The target is a tetratricopeptide repeat-containing protein from Sporomusaceae.

Target sequence, possibly a single domain: MLTQEEYQQWIADVRENHFPLSEIIVADMNNWRHRSILARALFRVRKYAPAIELFKSIIDVEVNTEEKDCFTLSEVEDKVWCLTELAMCLWKVTRKRKEALSYCREALLFIDRYPNQFNFMDKCEVWSEIQDFIFFTSKKKIRKGKK

Starting nanobody, numbered sequentially along the chain: QVQLQESGGGLVQAGGSLRLSCAASGGTFSLKNMAWFRQAPGKAREFAAGITLRRGITDYEDSVKGRFTISRDNAKNTMYLQMNSLKPEDTAVYYCAANPVFSFFLIESEDEVDYWGKGTQVTVSS

Backbone model:
């Protein structure tokens, strides 16, 4: 269970690593949009274990596709980035393809289901990262010819 | 097939400078991250500097911070290592390293490397 003490420590860890982070935009640990911002900041300062924990707290949240809010990303975009960056963190930490791939595939399903919730550049970037991951991590199986 | 070719190594006096280049060929559009590793005589190969190609994020091993600068020229598919204020301890074979997945990650260890160059010798005399 996420605690206020852990959450405040992670904000401090980001700031100690000189990442520019406004405390206002991450202040409410009960708001998943604040958690996603902090998780992405933790990822940027290479605090992968805390980032993974925060991302995992977000991936099951039901998105609101109809209500516009004050955040730069829509809820669908935010969740897709959370899934994608969770996969990145898990690959970095564990090198286990299966778990990272499952979150990549879920992100692609979200993109397919909500195609009008993304700007073109973000959609292409997420799609490209995931396709390259799928292709290059499965290449050794195909090239070794063991099937 | 991605191929990495280092150049620019050689012999230099302490306090001097060298610039290493790593030219990538064969499917280079797929590369996301590159790094320099070095192997001193009798030691394990270790991370020296890394760069993400798309976003230009860099990191350095502590002993080279402030002296080495990693950079890239994506149009030429080439990564560089500018090495200033060289010390005899910098004597090593320097290897170009790369991987093709996830553009946000710096390469930090050998198990993250998918492609290696052949290496170039740098020798710093006292």

All structures and effects on binding here are computed, reflecting how a structure prediction model judges each interface, and none is measured.

Q: What happens with arginine in place of Ser109, in the binder's CDR3 loop?

A: The variant is a predicted gain and becomes the parent sequence. The model cannot place the starting nanobody reliably, so there are no earlier contacts to compare. Arg109 lies near the target's Arg95, and this pairing of like charges does not explain the gain.

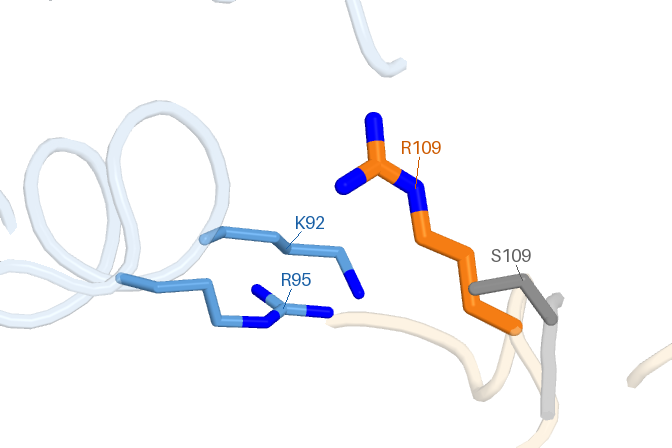
Arginine in place of Ser109 near target Lys92 and Arg95, with the old side chain gray, the new one orange and target residues blue. The close-ups each come from a single predicted structure, whose polar contacts are dashed; the discussion ignores those that don't recur across predictions.

Q: What does methionine in place of Val101 do in CDR3?

A: Predicted affinity is about the same, so the parent stays. Valine rests against target Asp132 and Phe136, while the longer methionine reaches Trp91, Phe133 and Phe136. Binder Glu112 also meets target Trp91. This aromatic patch seems to accept either hydrophobic side chain.

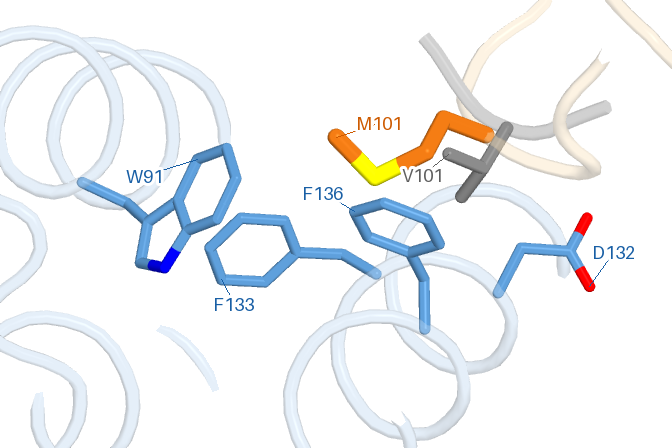
Methionine in place of Val101, with target Trp91, Asp132, Phe133 and Phe136.

Q: How does proline in place of Arg55, in CDR2, fare?

A: It scores level with the parent and is not kept. Arginine forms a salt bridge with target Glu125, whereas proline makes no lasting contact. The bridge may be dispensable, or offset by new packing between binder Phe104 and target Met88.

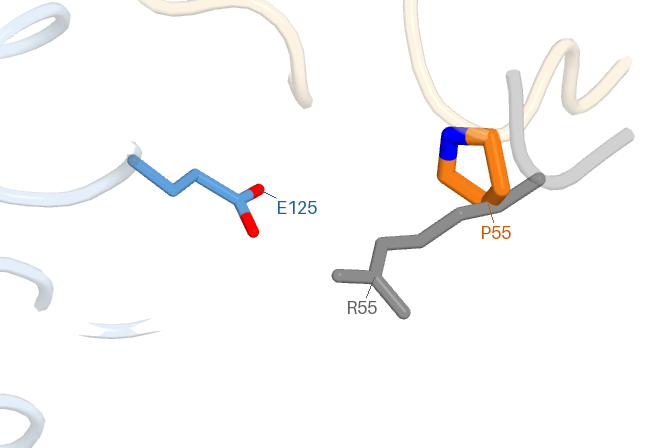
Proline in place of Arg55, with target Glu125.

Q: What about arginine in place of Glu108, in CDR3?

A: This is a large predicted loss, and the mutation is dropped. Glutamate lies against target Arg46 and Lys92, with a salt bridge to Arg46 and a hydrogen bond to Tyr48. The variant has no reliable binding mode, probably because it puts a positive charge between two others.

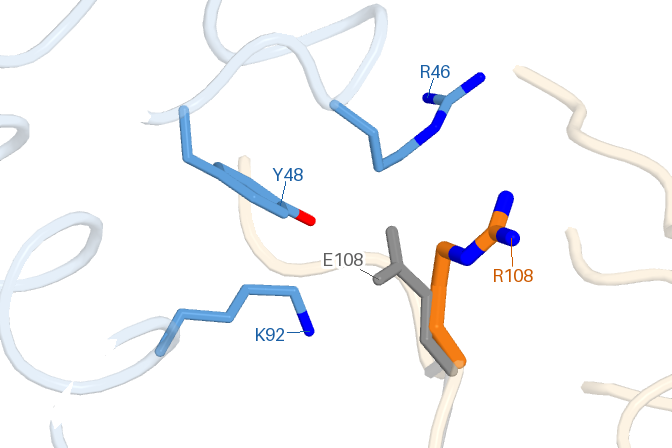
Arginine in place of Glu108, laid onto the parent's pose, with target Arg46, Tyr48 and Lys92.

Q: What follows from tyrosine in place of Phe102, in CDR3?

A: The variant scores far above the parent and replaces it. Phenylalanine sits against target Trp91, Phe133 and Phe136. With tyrosine the pose shifts, and the ring nestles among Phe43, Trp81, Glu85, Met88 and Glu129, hydrogen bonding to Glu85. The added hydroxyl plausibly suits this partly aromatic, partly acidic site.

Binder Phe105 takes over the packing on target Trp91 and Phe133, and binder Arg109 settles against Arg95. The binder gives up the bridge from Arg55 to target Glu125 and the contact from Phe104 to target Trp81.

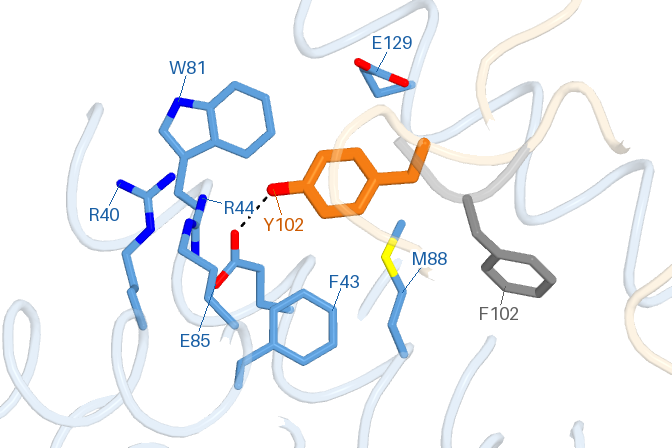
Tyrosine in place of Phe102, with target Phe43, Trp81, Glu85, Met88 and Glu129.

Q: What is the effect of threonine in place of Phe104, in CDR3?

A: By the model, it is less likely to bind, and the parent stands. Both side chains touch target Arg44, but the small threonine probably covers it less well than a flat ring does. Binder Arg55 also ends up near Arg44, which may add repulsion.

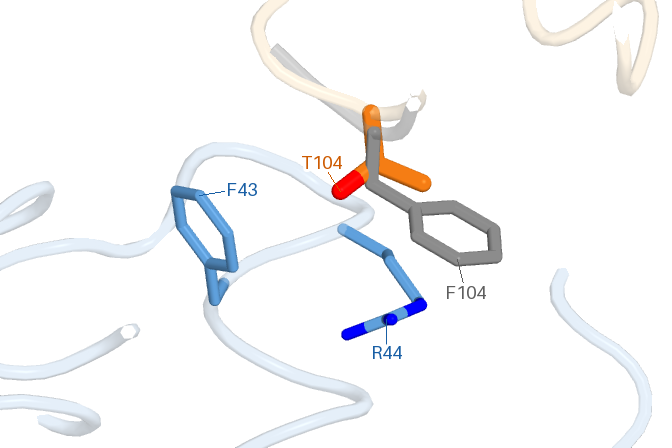
Threonine in place of Phe104, with target Phe43 and Arg44.

Q: How does phenylalanine in place of Leu106, in CDR3, compare?

A: Predicted affinity hardly moves, so leucine stays. Either residue leans on target Arg46 and makes a backbone hydrogen bond to Lys92, which needs no particular side chain. Target Lys140 gains a backbone hydrogen bond from binder Val113 and a salt bridge from binder Asp114, with no net benefit.

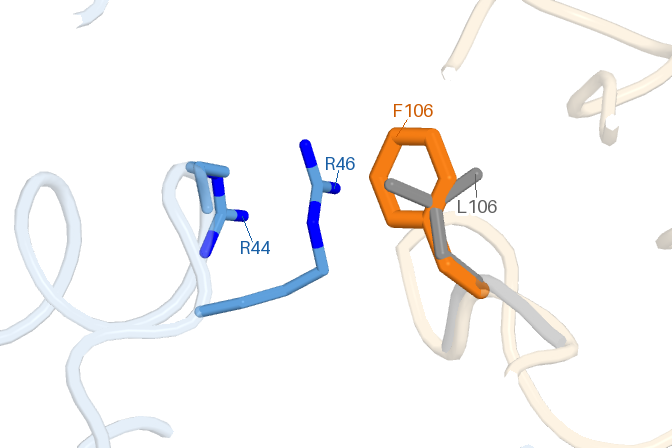
Phenylalanine in place of Leu106, with target Arg44 and Arg46.

Q: What happens with arginine in place of both Lys32, in CDR1, and Val101, in CDR3?

A: The pair scores far below the parent and is discarded. In the parent, Lys32 bridges to target Glu129 and Asp132, and Val101 sits against Phe133 and Phe136. The model cannot dock the variant with confidence. Position 32 keeps its charge, so a new charge in the aromatic patch is the likelier cause, but the two effects are not separated.

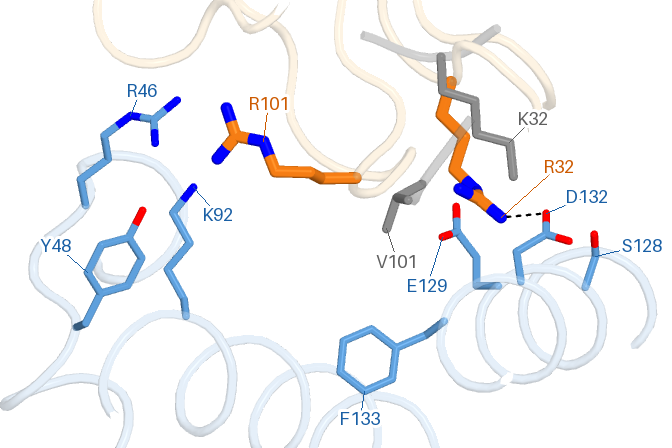
Arginine in place of Lys32 and Val101, with target residues including Glu129, Asp132 and Phe133.

Q: What does glutamate in place of Arg109 do in CDR3?

A: It brings neither a predicted gain nor a loss, and arginine is retained. Arginine lies against target Arg95 despite their like charges, while glutamate only grazes Arg95 and Lys146. Binder Ser103 adds a backbone hydrogen bond to target Glu129. With opposite charges faring alike, the sign of the charge seems to matter little here.

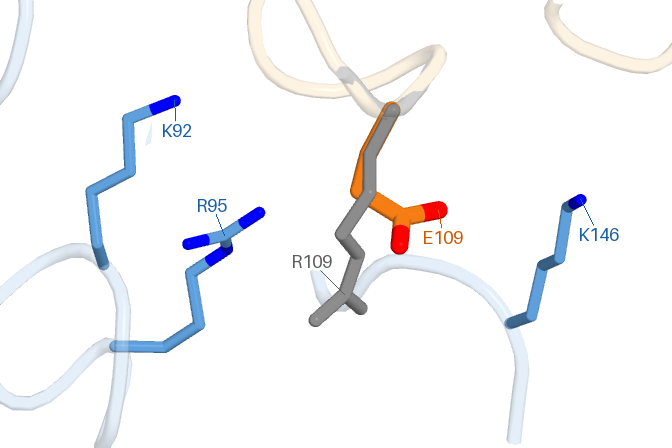
Glutamate in place of Arg109, with target Lys92, Arg95 and Lys146.

Q: And asparagine in place of both Tyr102 and Arg109, in CDR3?

A: Predicted affinity is much lower, and neither mutation is kept. The parent has Tyr102 in its site around target Glu85 and Arg109 against Arg95, but the variant finds no dependable pose. Asparagine can hydrogen bond yet lacks the ring's packing surface. Since position 109 tolerates a charge reversal, position 102 is the stronger suspect, though it is not tested alone.

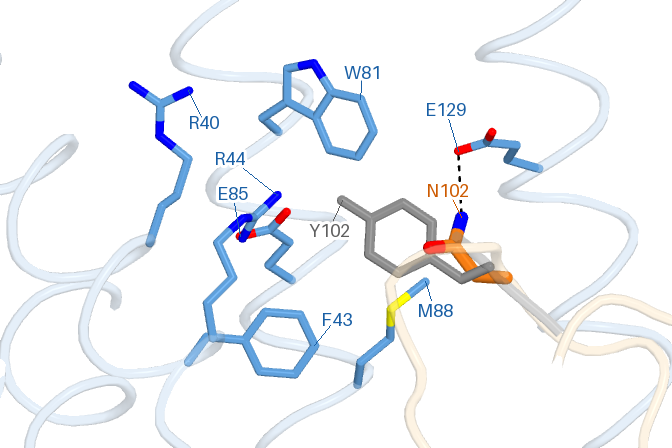
Asparagine in place of Tyr102, with target Phe43, Trp81, Glu85, Met88 and Glu129.

Q: How does asparagine in place of Pro100, in CDR3, turn out?

A: The model rates it more likely to bind, and it becomes the parent sequence. Both residues merely brush target Asp132, so contacts do not account for the gain. Removing proline's rigid ring might let the loop settle more easily.

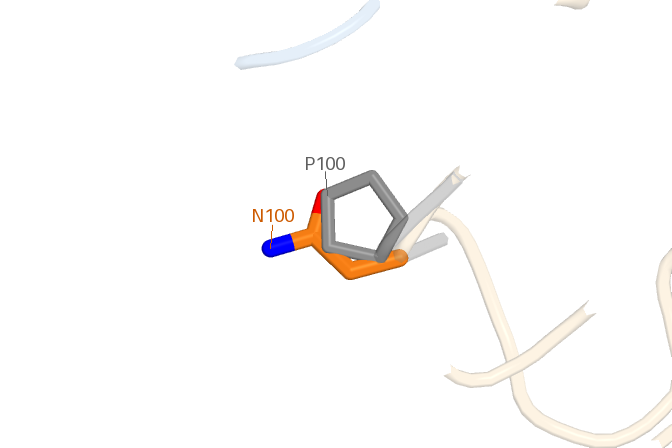
Asparagine in place of Pro100, with no target residue close enough to be drawn.

Q: What comes of arginine in place of Val101 with glycine in place of Asp111, both in CDR3?

A: The result is a large predicted loss, leaving the parent unchanged. Valine's packing on target Phe133 and Phe136 and aspartate's salt bridge to Arg95 give way to an uncertain pose. Both variants carrying Arg101 fare poorly, but here losing the bridge or loosening the loop with glycine could also be responsible.

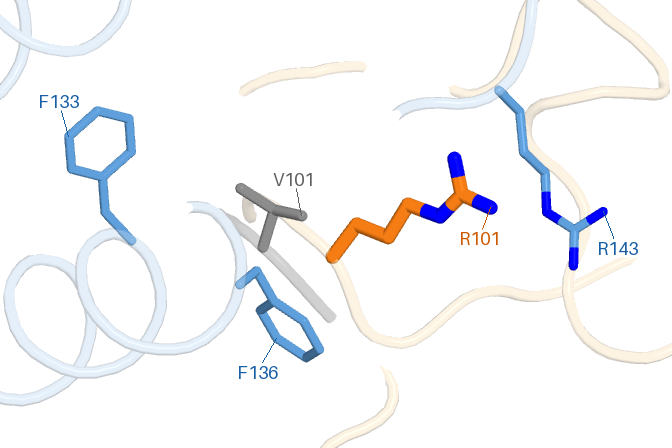
Arginine in place of Val101, with target Phe133, Phe136 and Arg143.

Q: What about glutamate in place of Val101 with phenylalanine in place of Tyr102, in CDR3?

A: This variant scores well below the parent and is set aside. Its position on the target is unresolved. Glutamate puts a charge where valine meets target Phe133 and Phe136, and phenylalanine lacks the hydroxyl that bonds to Glu85. Phe102 already scores far below tyrosine in the earlier comparison, so glutamate's share is unknown.

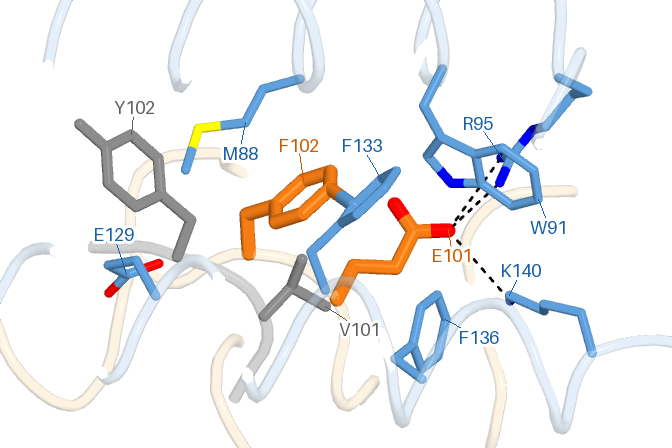
Glutamate in place of Val101 and phenylalanine in place of Tyr102, with target residues including Met88, Glu129, Phe133 and Phe136.

Q: What happens with tyrosine in place of Arg55 and aspartate in place of Ile57, in CDR2?

A: Predicted affinity is higher, and both mutations enter the parent sequence. Arg55 has no stable partner, and tyrosine only skims target Arg44 and Glu125. Ile57 lightly touches target Arg44 and Arg46, whereas aspartate forms a salt bridge with Arg44. Binder Val101 also gains a backbone-to-backbone hydrogen bond with target Phe133. Making CDR2 more negative plausibly suits the nearby arginines, but neither mutation can be credited alone.

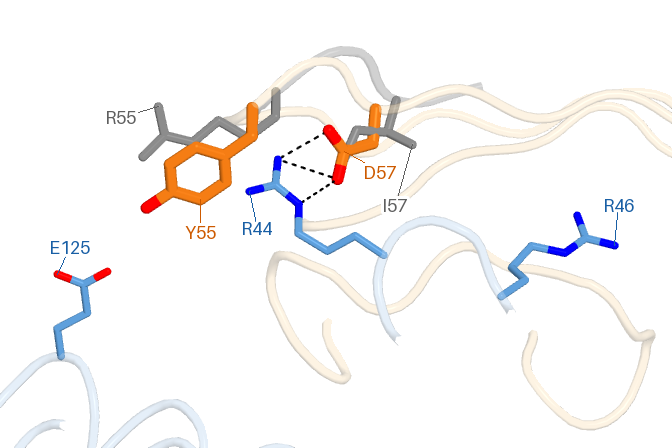
Tyrosine in place of Arg55 and aspartate in place of Ile57, with target Arg44, Arg46 and Glu125.

Q: How do glutamine in place of Phe105 and valine in place of Asp111 fare in CDR3?

A: By the model, the variant is far less likely to bind, and it is dropped. Phe105 lies against target Met88, Trp91 and Lys92. Asp111 packs and pairs with Arg95, and its backbone bonds to Lys140. The variant cannot be placed reliably, and either the loss of the ring or the loss of the charge could explain it.

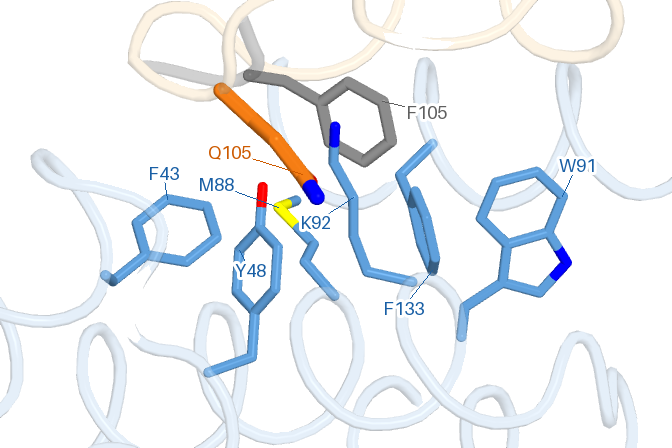
Glutamine in place of Phe105, laid onto the parent's pose, with target Met88, Trp91 and Lys92.

Q: What does asparagine in place of Lys32 do in CDR1?

A: It scores below the parent, so lysine stays. The shorter, neutral asparagine holds no lasting contact, and losing lysine's salt bridges to target Glu129 and Asp132 is the probable cause. Binder Val101 also loses its backbone bond to target Phe133. New contacts from binder Phe105 to target Phe133 and Phe136, and from binder Asp114 to target Lys140, do not compensate.

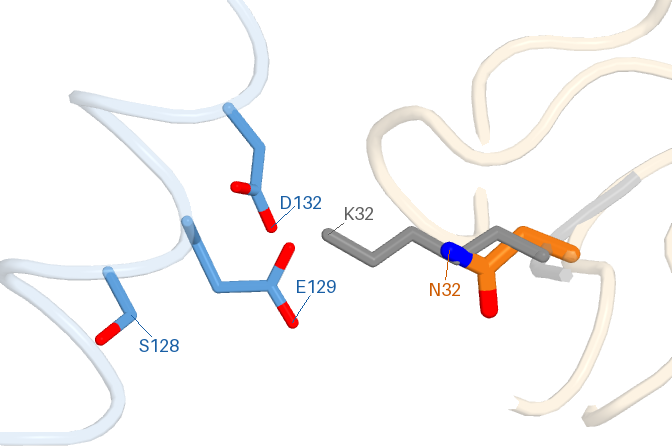
Asparagine in place of Lys32, with target Ser128, Glu129 and Asp132.

Q: What follows from proline in place of Val113 and serine in place of Asp114, in CDR3?

A: Predicted affinity falls sharply, and the parent is retained. Val113 makes a backbone hydrogen bond to target Lys140, while Asp114 rests on Phe136 and bridges to Lys139. The variant yields no trustworthy pose. Proline may distort the backbone, and serine cannot form a salt bridge, so either could contribute.

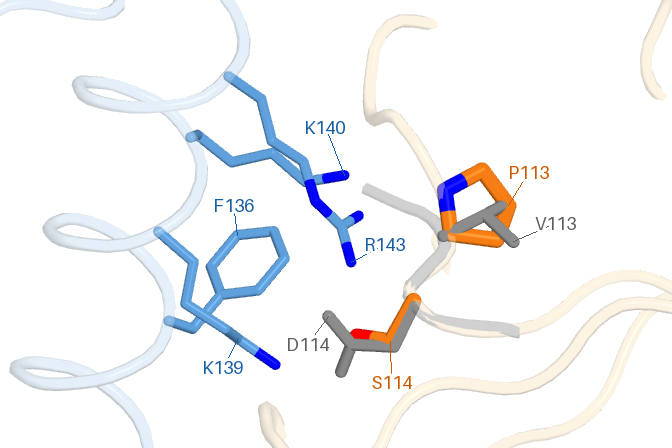
Proline in place of Val113 and serine in place of Asp114, laid onto the parent's pose, with target Phe136, Lys139 and Lys140.

The best design overall carries Tyr55, Asp57, Asn100, Tyr102 and Arg109. It scores far above the starting nanobody and has a confidently predicted interface.

Its sequence is: QVQLQESGGGLVQAGGSLRLSCAASGGTFSLKNMAWFRQAPGKAREFAAGITLRYGDTDYEDSVKGRFTISRDNAKNTMYLQMNSLKPEDTAVYYCAANNVYSFFLIEREDEVDYWGKGTQVTVSS

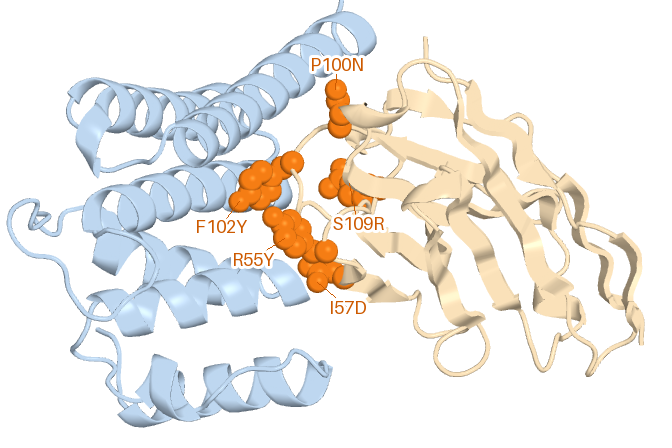
The final complex, with the target pale blue, the binder pale orange and the side chains that differ from the start as orange spheres.

The predictions favor a binder whose CDR3 presents a hydrophobic and aromatic core to the target's helices. The clearest preference is for tyrosine at binder position 102, combining ring packing with a hydrogen bond to target Glu85. Around it, the modelled interface uses a nonpolar residue at 101 against target Phe133 and Phe136, and rings at 104 and 105 against Phe43 and Arg44, and Met88 and Trp91, respectively.

Complementary charges surround this core. Binder Lys32 and Arg54 meet the target's acidic Glu129, Asp132 and Glu125. Acidic binder residues answer the target's basic ones: Asp57 pairs with Arg44, Asp59 with Arg46, Glu108 with Arg46 and Lys92, Asp111 with Arg95, Glu112 with Lys92 and Arg95, and Asp114 with Lys139. Binder positions 55, 106 and 109 appear more forgiving.

The predictions argue against a positive charge at 108, neutral asparagine at 32, a small threonine at 104 and loss of the hydroxyl at 102. On weaker evidence from paired mutations, they also disfavor a charge at 101, loss of the ring at 102 or 105, proline at 113, and removal of the acids at 111 and 114.